Biochemist: This site mixes greasy side chains with charged and polar groups, so a binder has to cover the former without stranding the latter away from water. How does a 67-residue minibinder manage that on this target, a bacterial SUF system NifU family Fe-S cluster assembly protein?

Target sequence: MTAGKPAGIPEPQLDDLYQEIIFDHYRSPRNKGPMPDAMVSCQQDNPFCGDEITVELKVADGVVSDLMFDGRGCSISQASASMMTEELQGKPVDEALEFAAHFRGLMQGKDDDGEWDELGDLEALKGVTKFAVRVKCATLAWSTFAEAAGQASHDG

Starting binder: PLKEEDYKEVARILGMSERTAMSLFLLFGGLSLDEILEHLDDSKFSPEQKAAVRRFVAGYKEIEARQ

Predicted complex (target, then binder):
């Protein structure tokens, strides 16, 4: 018949949270560290969980040519920041800002499941939308980037 | 507050899989147990998931009380 695990107390199924991808970015963050020659450096914090994210960047020819983050915080904020740097580096600034606004909207529940399929590793954060307190953690780096890129794009 | 590096010990003590304990620490780490409960009812978790989170919090509080 079916090969199944013996009966026991069911565990919560948090499958929408792709923990292997999140854990990889948390333990092995991409682009984390200082940027001594940054054109812009912005910092935001989330007092609910103690997150503090610094985003530093350079813009060359309208493109996000260099993008780094640093700081401290929960696994969600650190993994999201790591994923952000991989996604946004190399994009035209306007496209990066539009992408960041789109991701923040998804985290806030503005769109349906289908739009997550196109976000690569960021889909791993979809389960965070179920717990509104953590949405700020997942978006902190992205709002910090939007501030930094706004300053860099001009005079800004 | 929940410490993310402790999820394996919590899994062992509470008799849950390390996978589940890791997910709980990834999602709830840095929040106090009271903060988790305060926001749980308004979350989009299923009733089964909410019950499992409450069981987790209760077990963790019991472990802390023994320290």
């Amino acid at each position: 018949m079916t090969a199944g695990k013996p009966a026991g107390i069911p565990e919560p199924q948090l499958d929408d949270l792709y923990q292997e991808i999140i854990f990889d970015h948390y333990r092995s963050p991409r682009n984390k560290g200082p940027m001594p020659d940054a054109m812009v450096s912005c910092q935001q914090d989330n007092p609910f969980c103690g997150d503090e994210i610094t985003v530093e960047l350079k813009v060359a020819d309208g493109v996000v040519s260099d993008l780094m983050f640093d700081g401290r915080g929960c696994s969600i904020s650190q993994a999201s920041a790591s994923m952000m740097t991989e996604e946004l580096q190399g994009k035209p600034v306007d496209e990066a800002l539009e992408f960041a606004a789109h991701f923040r909207g998804l985290m806030q529940g503005k769109d349906d499941d289908g739009e997550w399929d196109e976000l690569g590793d960021l889909e791993a954060l979809k389960g965070v939308t179920k717990f509104a307190v953590r949405v700020k953690c997942a978006t902190l780096a992205w709002s910090t980037f939007a501030e930094a890129a706004g300053q860099a794009s001009h005079d800004g | 507050p929940l410490k993310e590096e402790d999820y394996k010990e919590v899994a062992r003590i509470l008799g849950m899989s390390e996978r589940t304990a890791m997910s709980l620490f990834l999602l709830f780490g840095g929040l106090s147990l009271d903060e988790i409960l305060e926001h749980l009812d308004d979350s989009k978790f299923s009733p089964e998931q909410k019950a499992a989170v409450r069981r987790f919090v209760a077990g963790y509080k019991e472990i802390e009380a023994r320290q």

Structural biologist: Every structure here, and every gain, loss or lack of change, is computed rather than measured. At the start, the binder's second helix lies against the target's Leu14, Gln19 and Phe23, while its third helix and neighbouring loops cover the target's Phe131. Each trial modifies the best design so far, the parent sequence.

Biochemist: What happens in the first trial, L26W/L31I/H39M?

Structural biologist: The modelled interaction gets weaker. Originally, binder Leu26 touches target Gln19 and Ile22, while binder Leu31 and His39 rest on target Phe131 and Val133. The variant cannot be placed reliably, so its contacts are unknown and no single edit can be blamed.

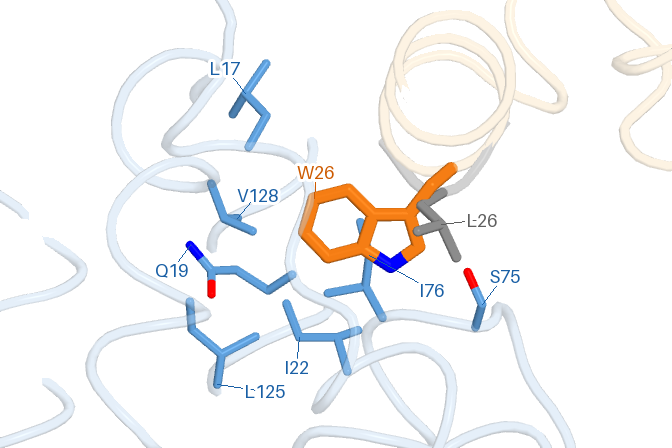
L26W, with the old side chain gray, the new one orange, and target residues including Gln19, Ile22 and Ser75 blue. Dashes in these pictures mark polar contacts in a single prediction; some don't hold up in repeat predictions, and the text doesn't count them.

Biochemist: And L24F, in the second helix?

Structural biologist: It strengthens the modelled interaction and enters the parent sequence. The leucine only grazes target Leu14, and the phenylalanine has no persistent contact here. However, binder Phe25 and Leu26 now pack against target Phe23, so the benefit may be indirect, through how the helix sits.

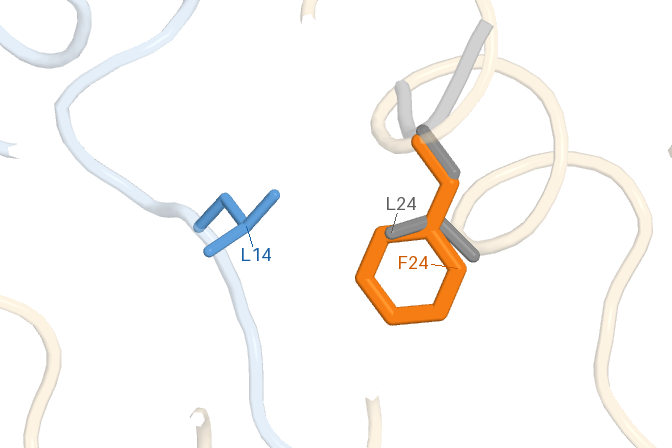
L24F beside target Leu14.

Biochemist: What about R19I/F28S, on the same helix?

Structural biologist: The predicted interaction weakens. Binder Arg19 contacts target Gln19 and forms a salt bridge with Glu20; isoleucine instead touches target Tyr18. Serine gives up the phenylalanine's packing against target Phe131, and binder Leu26 loses its backbone hydrogen bond to target Ser75. Either edit could be responsible.

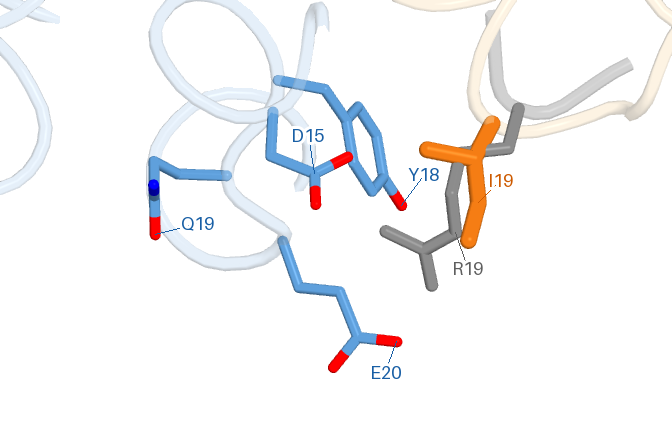
R19I with target Tyr18, Gln19 and Glu20.

Biochemist: How does S23R fare, in the middle of that helix?

Structural biologist: It gives a weaker modelled interaction. Arginine keeps the serine's contact with target Leu14 and adds packing and a hydrogen bond to target Gln19. Yet binder Phe25 leaves target Phe23, and binder Leu26 loses its bond to target Ser75. The longer side chain probably makes its contacts at its neighbours' expense.

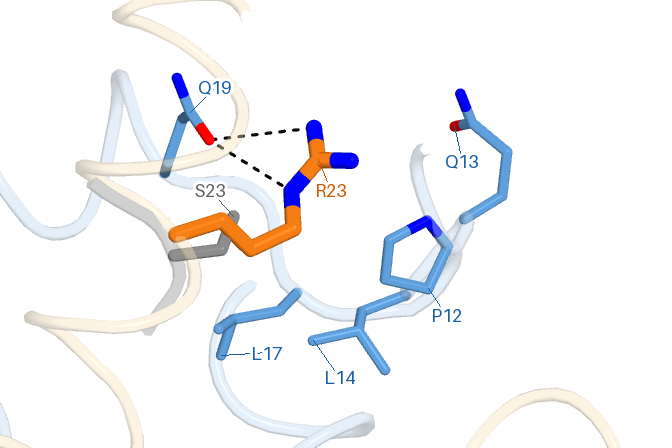
S23R near target Leu14, Leu17 and Gln19.

Biochemist: What does I13R/G29D/Q49E do?

Structural biologist: The modelled interaction gets stronger, and all three edits carry forward. In the fourth helix, binder Glu49 trades the glutamine's hydrogen bond to the target's Gln13 backbone for packing on target Pro12 and a salt bridge with Lys130. Binder Asp29, in a loop, keeps the glycine's backbone bond to target Arg134. Position 13 has no lasting contact either way, and binder Ser43 loses its packing against target Phe131. The new charge pair is a plausible cause, though this trial doesn't isolate it.

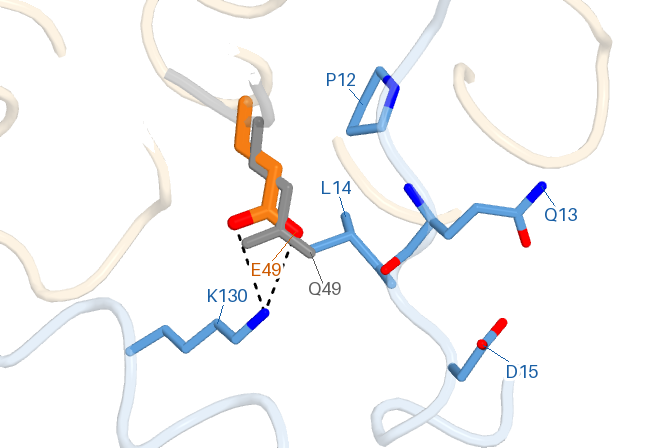
Q49E with target Pro12, Gln13 and Lys130.

Biochemist: And V57A/I63V, further along the fourth helix?

Structural biologist: Together they strengthen the computed interaction and join the parent sequence. Both side chains shrink, but neither position steadily touches the target before or after, so the contacts don't explain the gain.

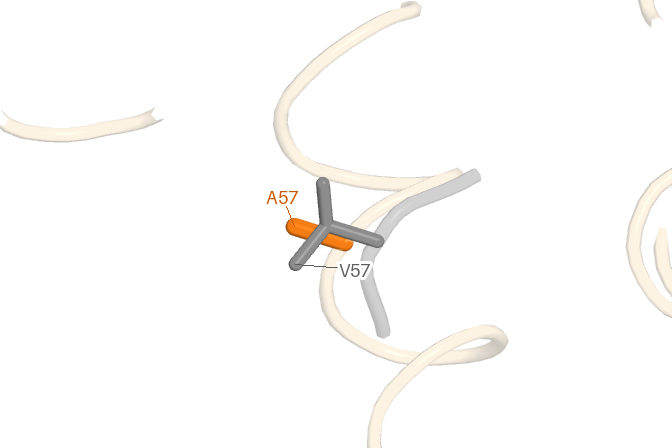
V57A, with no target residue close enough to draw.

Biochemist: What comes of L14E, in the first helix?

Structural biologist: A weaker modelled interaction. The binder's leucine just brushes target Ile9, and the glutamate just brushes target Pro6, while binder Met22 gains packing on target Gln19. Those changes offer no clear reason for the loss.

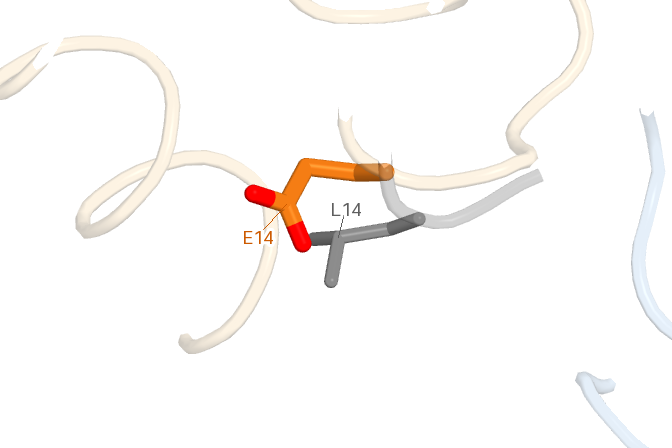
L14E on the binder, with no target residue within drawing distance.

Biochemist: How about D6E/L33A/A58E?

Structural biologist: The predicted interaction grows stronger, so these are kept. They sit in the first, third and fourth helices, with no stable target contact in either form. Binder Leu31 even loses its packing against target Val133, leaving the improvement unexplained.

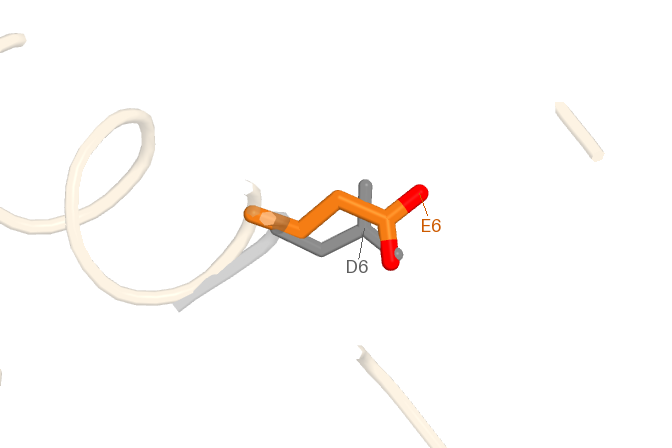
D6E, with no target residue near enough to show.

Biochemist: F24L/E49Q restores two starting residues. What follows?

Structural biologist: The modelled interaction gets weaker. In the current parent sequence, binder Phe24 lies against target Pro12 and Leu14, which leucine hardly reaches. Binder Gln49 retains contact with target Pro12 and Gln13 but, being neutral, loses the salt bridge to Lys130. Both losses may contribute.

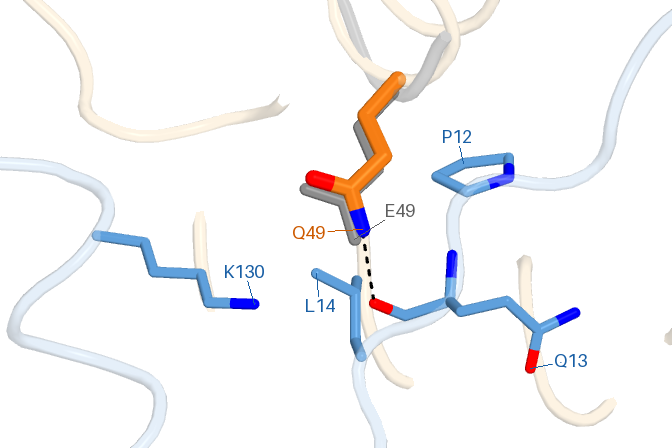
E49Q with target Pro12, Gln13 and Lys130.

Biochemist: And E49N by itself?

Structural biologist: That also weakens the predicted interaction. Asparagine packs against target Pro12 and Gln13 and preserves the hydrogen bond to the Gln13 backbone, but the salt bridge to target Lys130 is gone. This suggests that the charge matters, although the side chain is also shorter.

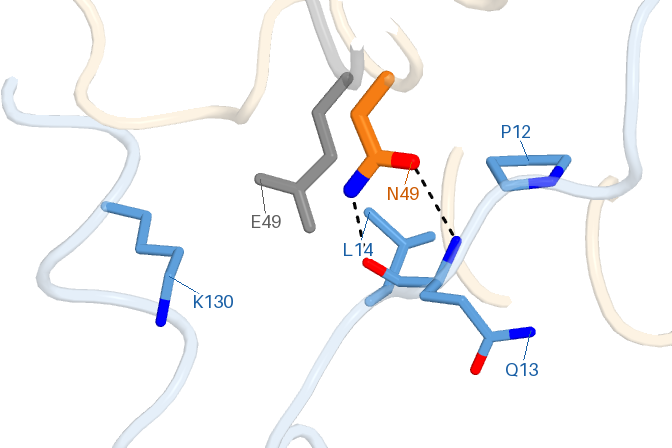
E49N beside target Pro12, Gln13 and Lys130.

Biochemist: What is the result of L14E/F25W?

Structural biologist: The modelled interaction is about unchanged, and the parent sequence stays. Binder Glu14 has no regular partner, while Trp25 keeps the phenylalanine's packing on target Phe23 and also reaches Ser75. Its larger ring might offset a cost from L14E, but that edit's solo trial uses an earlier parent sequence.

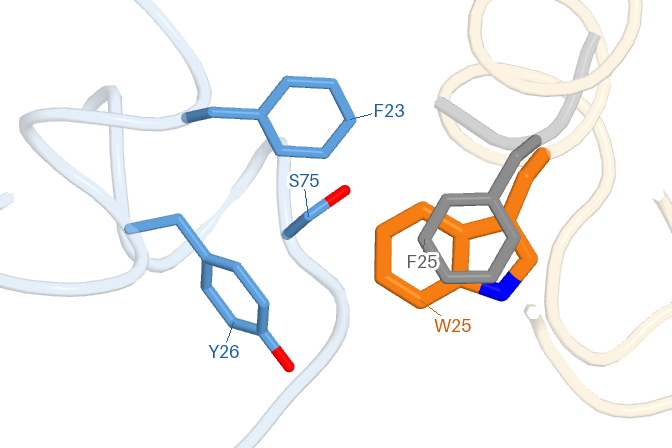
F25W with target Phe23, Tyr26 and Ser75.

Biochemist: D29E adds one methylene in the loop after the second helix. What effect does it have?

Structural biologist: The modelled interaction strengthens, and the edit is retained. Glutamate keeps the aspartate's backbone bond to target Arg134, packs against target Cys74, and hydrogen-bonds to both the backbone and side chain of target Ser75. The extra length apparently brings the carboxylate within reach of those donors. Nearby, binder Leu26 gains contact with target Ile76, while binder Phe25 lets go of target Phe23.

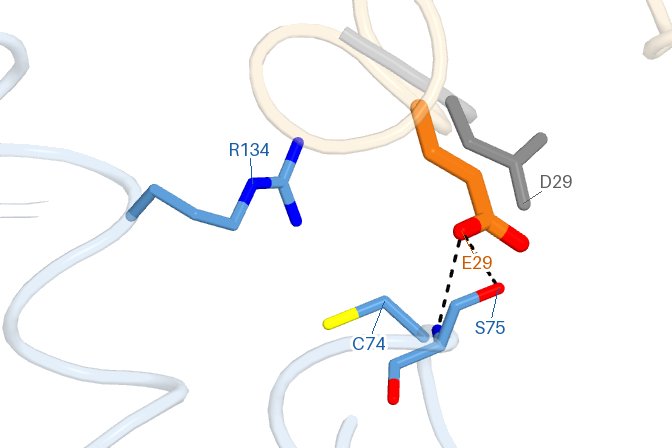
D29E with target Cys74, Ser75 and Arg134.

Biochemist: What about L27Q, near the end of the second helix?

Structural biologist: The computed interaction becomes weaker. Glutamine keeps the backbone bond to target Arg134 but exchanges the leucine's packing on target Leu17 for a hydrogen bond to the Gly127 backbone. Despite new contacts with target Asp16 and Pro10 elsewhere, binder Phe24 loses target Leu14, and binder Glu49 loses its bond to target Gln13. A polar amide seems a poor substitute for hydrocarbon here.

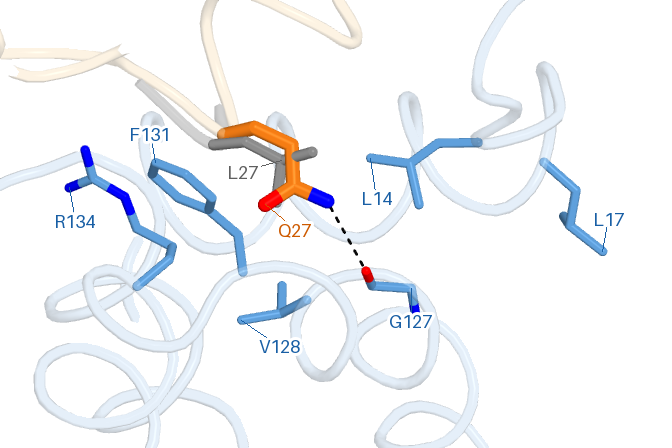
L27Q among target Leu17, Gly127 and Arg134.

Biochemist: And E29W?

Structural biologist: The modelled interaction gets much weaker. Tryptophan still touches target Cys74 and keeps the backbone bond to Arg134, but the hydrogen bonds to target Ser75 disappear. Binder Leu26 picks up target Leu17, and binder Arg19 stops packing on target Gln19. The likely lesson is that bulk cannot replace a well-placed hydrogen-bond acceptor.

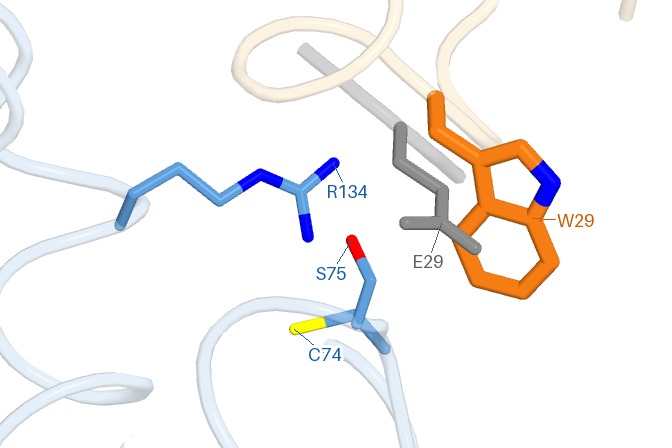
E29W beside target Cys74, Ser75 and Arg134.

Biochemist: How does R19L/T20R/S43Y turn out?

Structural biologist: The predicted interaction is far weaker. Binder Leu19 loses the arginine's salt bridge to target Glu20 and its packing on Gln19. Binder Arg20 still touches target Pro12 but lacks the threonine's hydrogen bond to Glu11. Binder Ser17 also releases that glutamate, and binder Phe24 leaves target Pro12. New packing by binder Tyr43 and Leu27 on target Phe131 apparently cannot compensate, though the edits' separate effects are unknown.

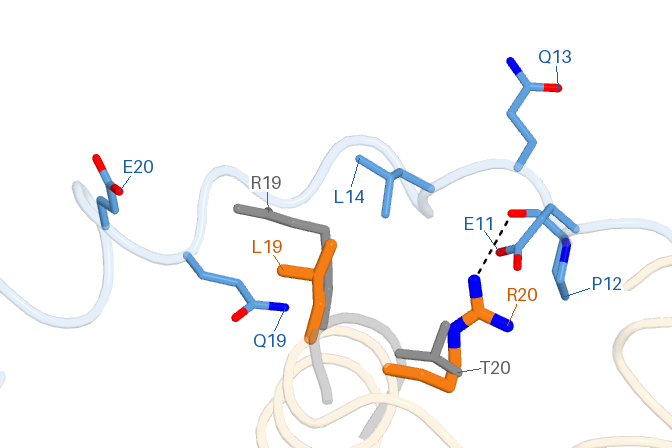
R19L and T20R with target Glu11, Pro12, Gln19 and Glu20.

Biochemist: What happens with M22R/E29F/E49Q?

Structural biologist: It greatly weakens the modelled interaction. Binder Arg22 keeps the methionine's contact with target Phe23 and adds a salt bridge to Glu20. But binder Phe29, packed against target Gly73 and Cys74, loses the glutamate's bonds to Ser75, and binder Gln49 loses the links to target Lys130 and Gln13. Other contacts shift both ways. Removing both glutamates probably outweighs the gains, consistent with the single edits at those positions.

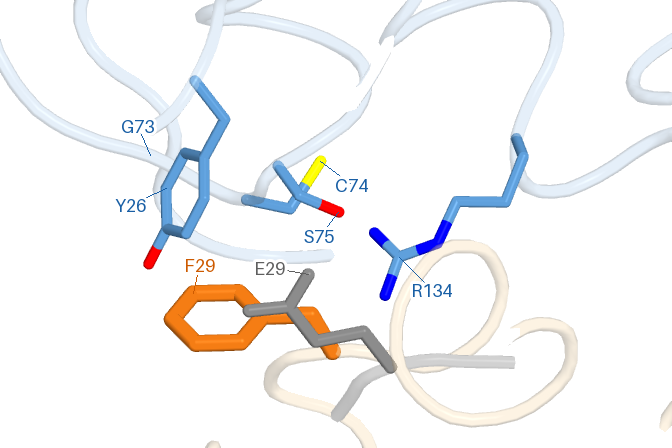
E29F near target Gly73, Cys74, Ser75 and Arg134.

Biochemist: Which design is best overall?

Structural biologist: The one carrying D6E/I13R/L24F/G29E/L33A/Q49E/V57A/A58E/I63V. Its modelled interaction is far stronger than the starting binder's, and its interface is predicted with confidence.

Final binder: PLKEEEYKEVARRLGMSERTAMSFFLLFEGLSADEILEHLDDSKFSPEEKAAVRRFAEGYKEVEARQ

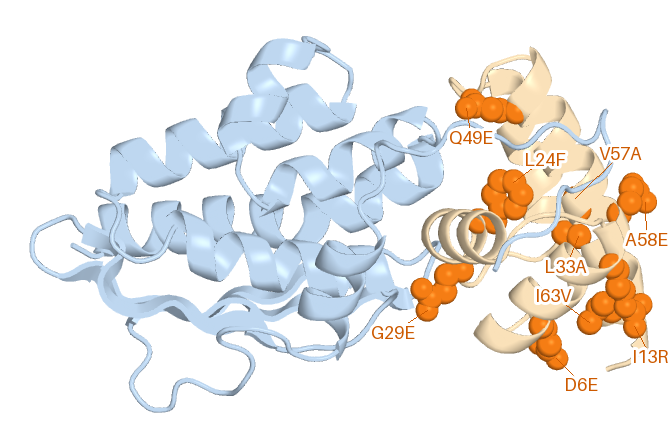
The final complex, with the target pale blue, the binder pale orange, and side chains that differ from the start as orange spheres.

Biochemist: So what does this target want from a binder?

Structural biologist: The predictions favor a hydrophobic second helix flanked by well-placed polar groups. Binder Phe24 covers target Pro12 and Leu14, binder Met22 and Leu26 meet target Phe23, and binder Leu27 meets target Leu17. The binder's Phe28, Leu31, His39 and Phe45 gather around target Phe131, though none is tested alone.

Around that core, the clearest preferences are for glutamate at binder position 29, long enough to reach target Ser75, and glutamate at 49, paired with target Lys130. Combined edits also suggest keeping binder Arg19 opposite target Glu20, and the small hydroxyl groups of binder Ser17 and Thr20 beside target Glu11.

On the binder, the predictions disfavor aromatic rings at 29, neutral amides at 49, glutamine at 27 and arginine in place of the small Ser23. Several of these make new contacts, but appear to give up more valuable ones in exchange.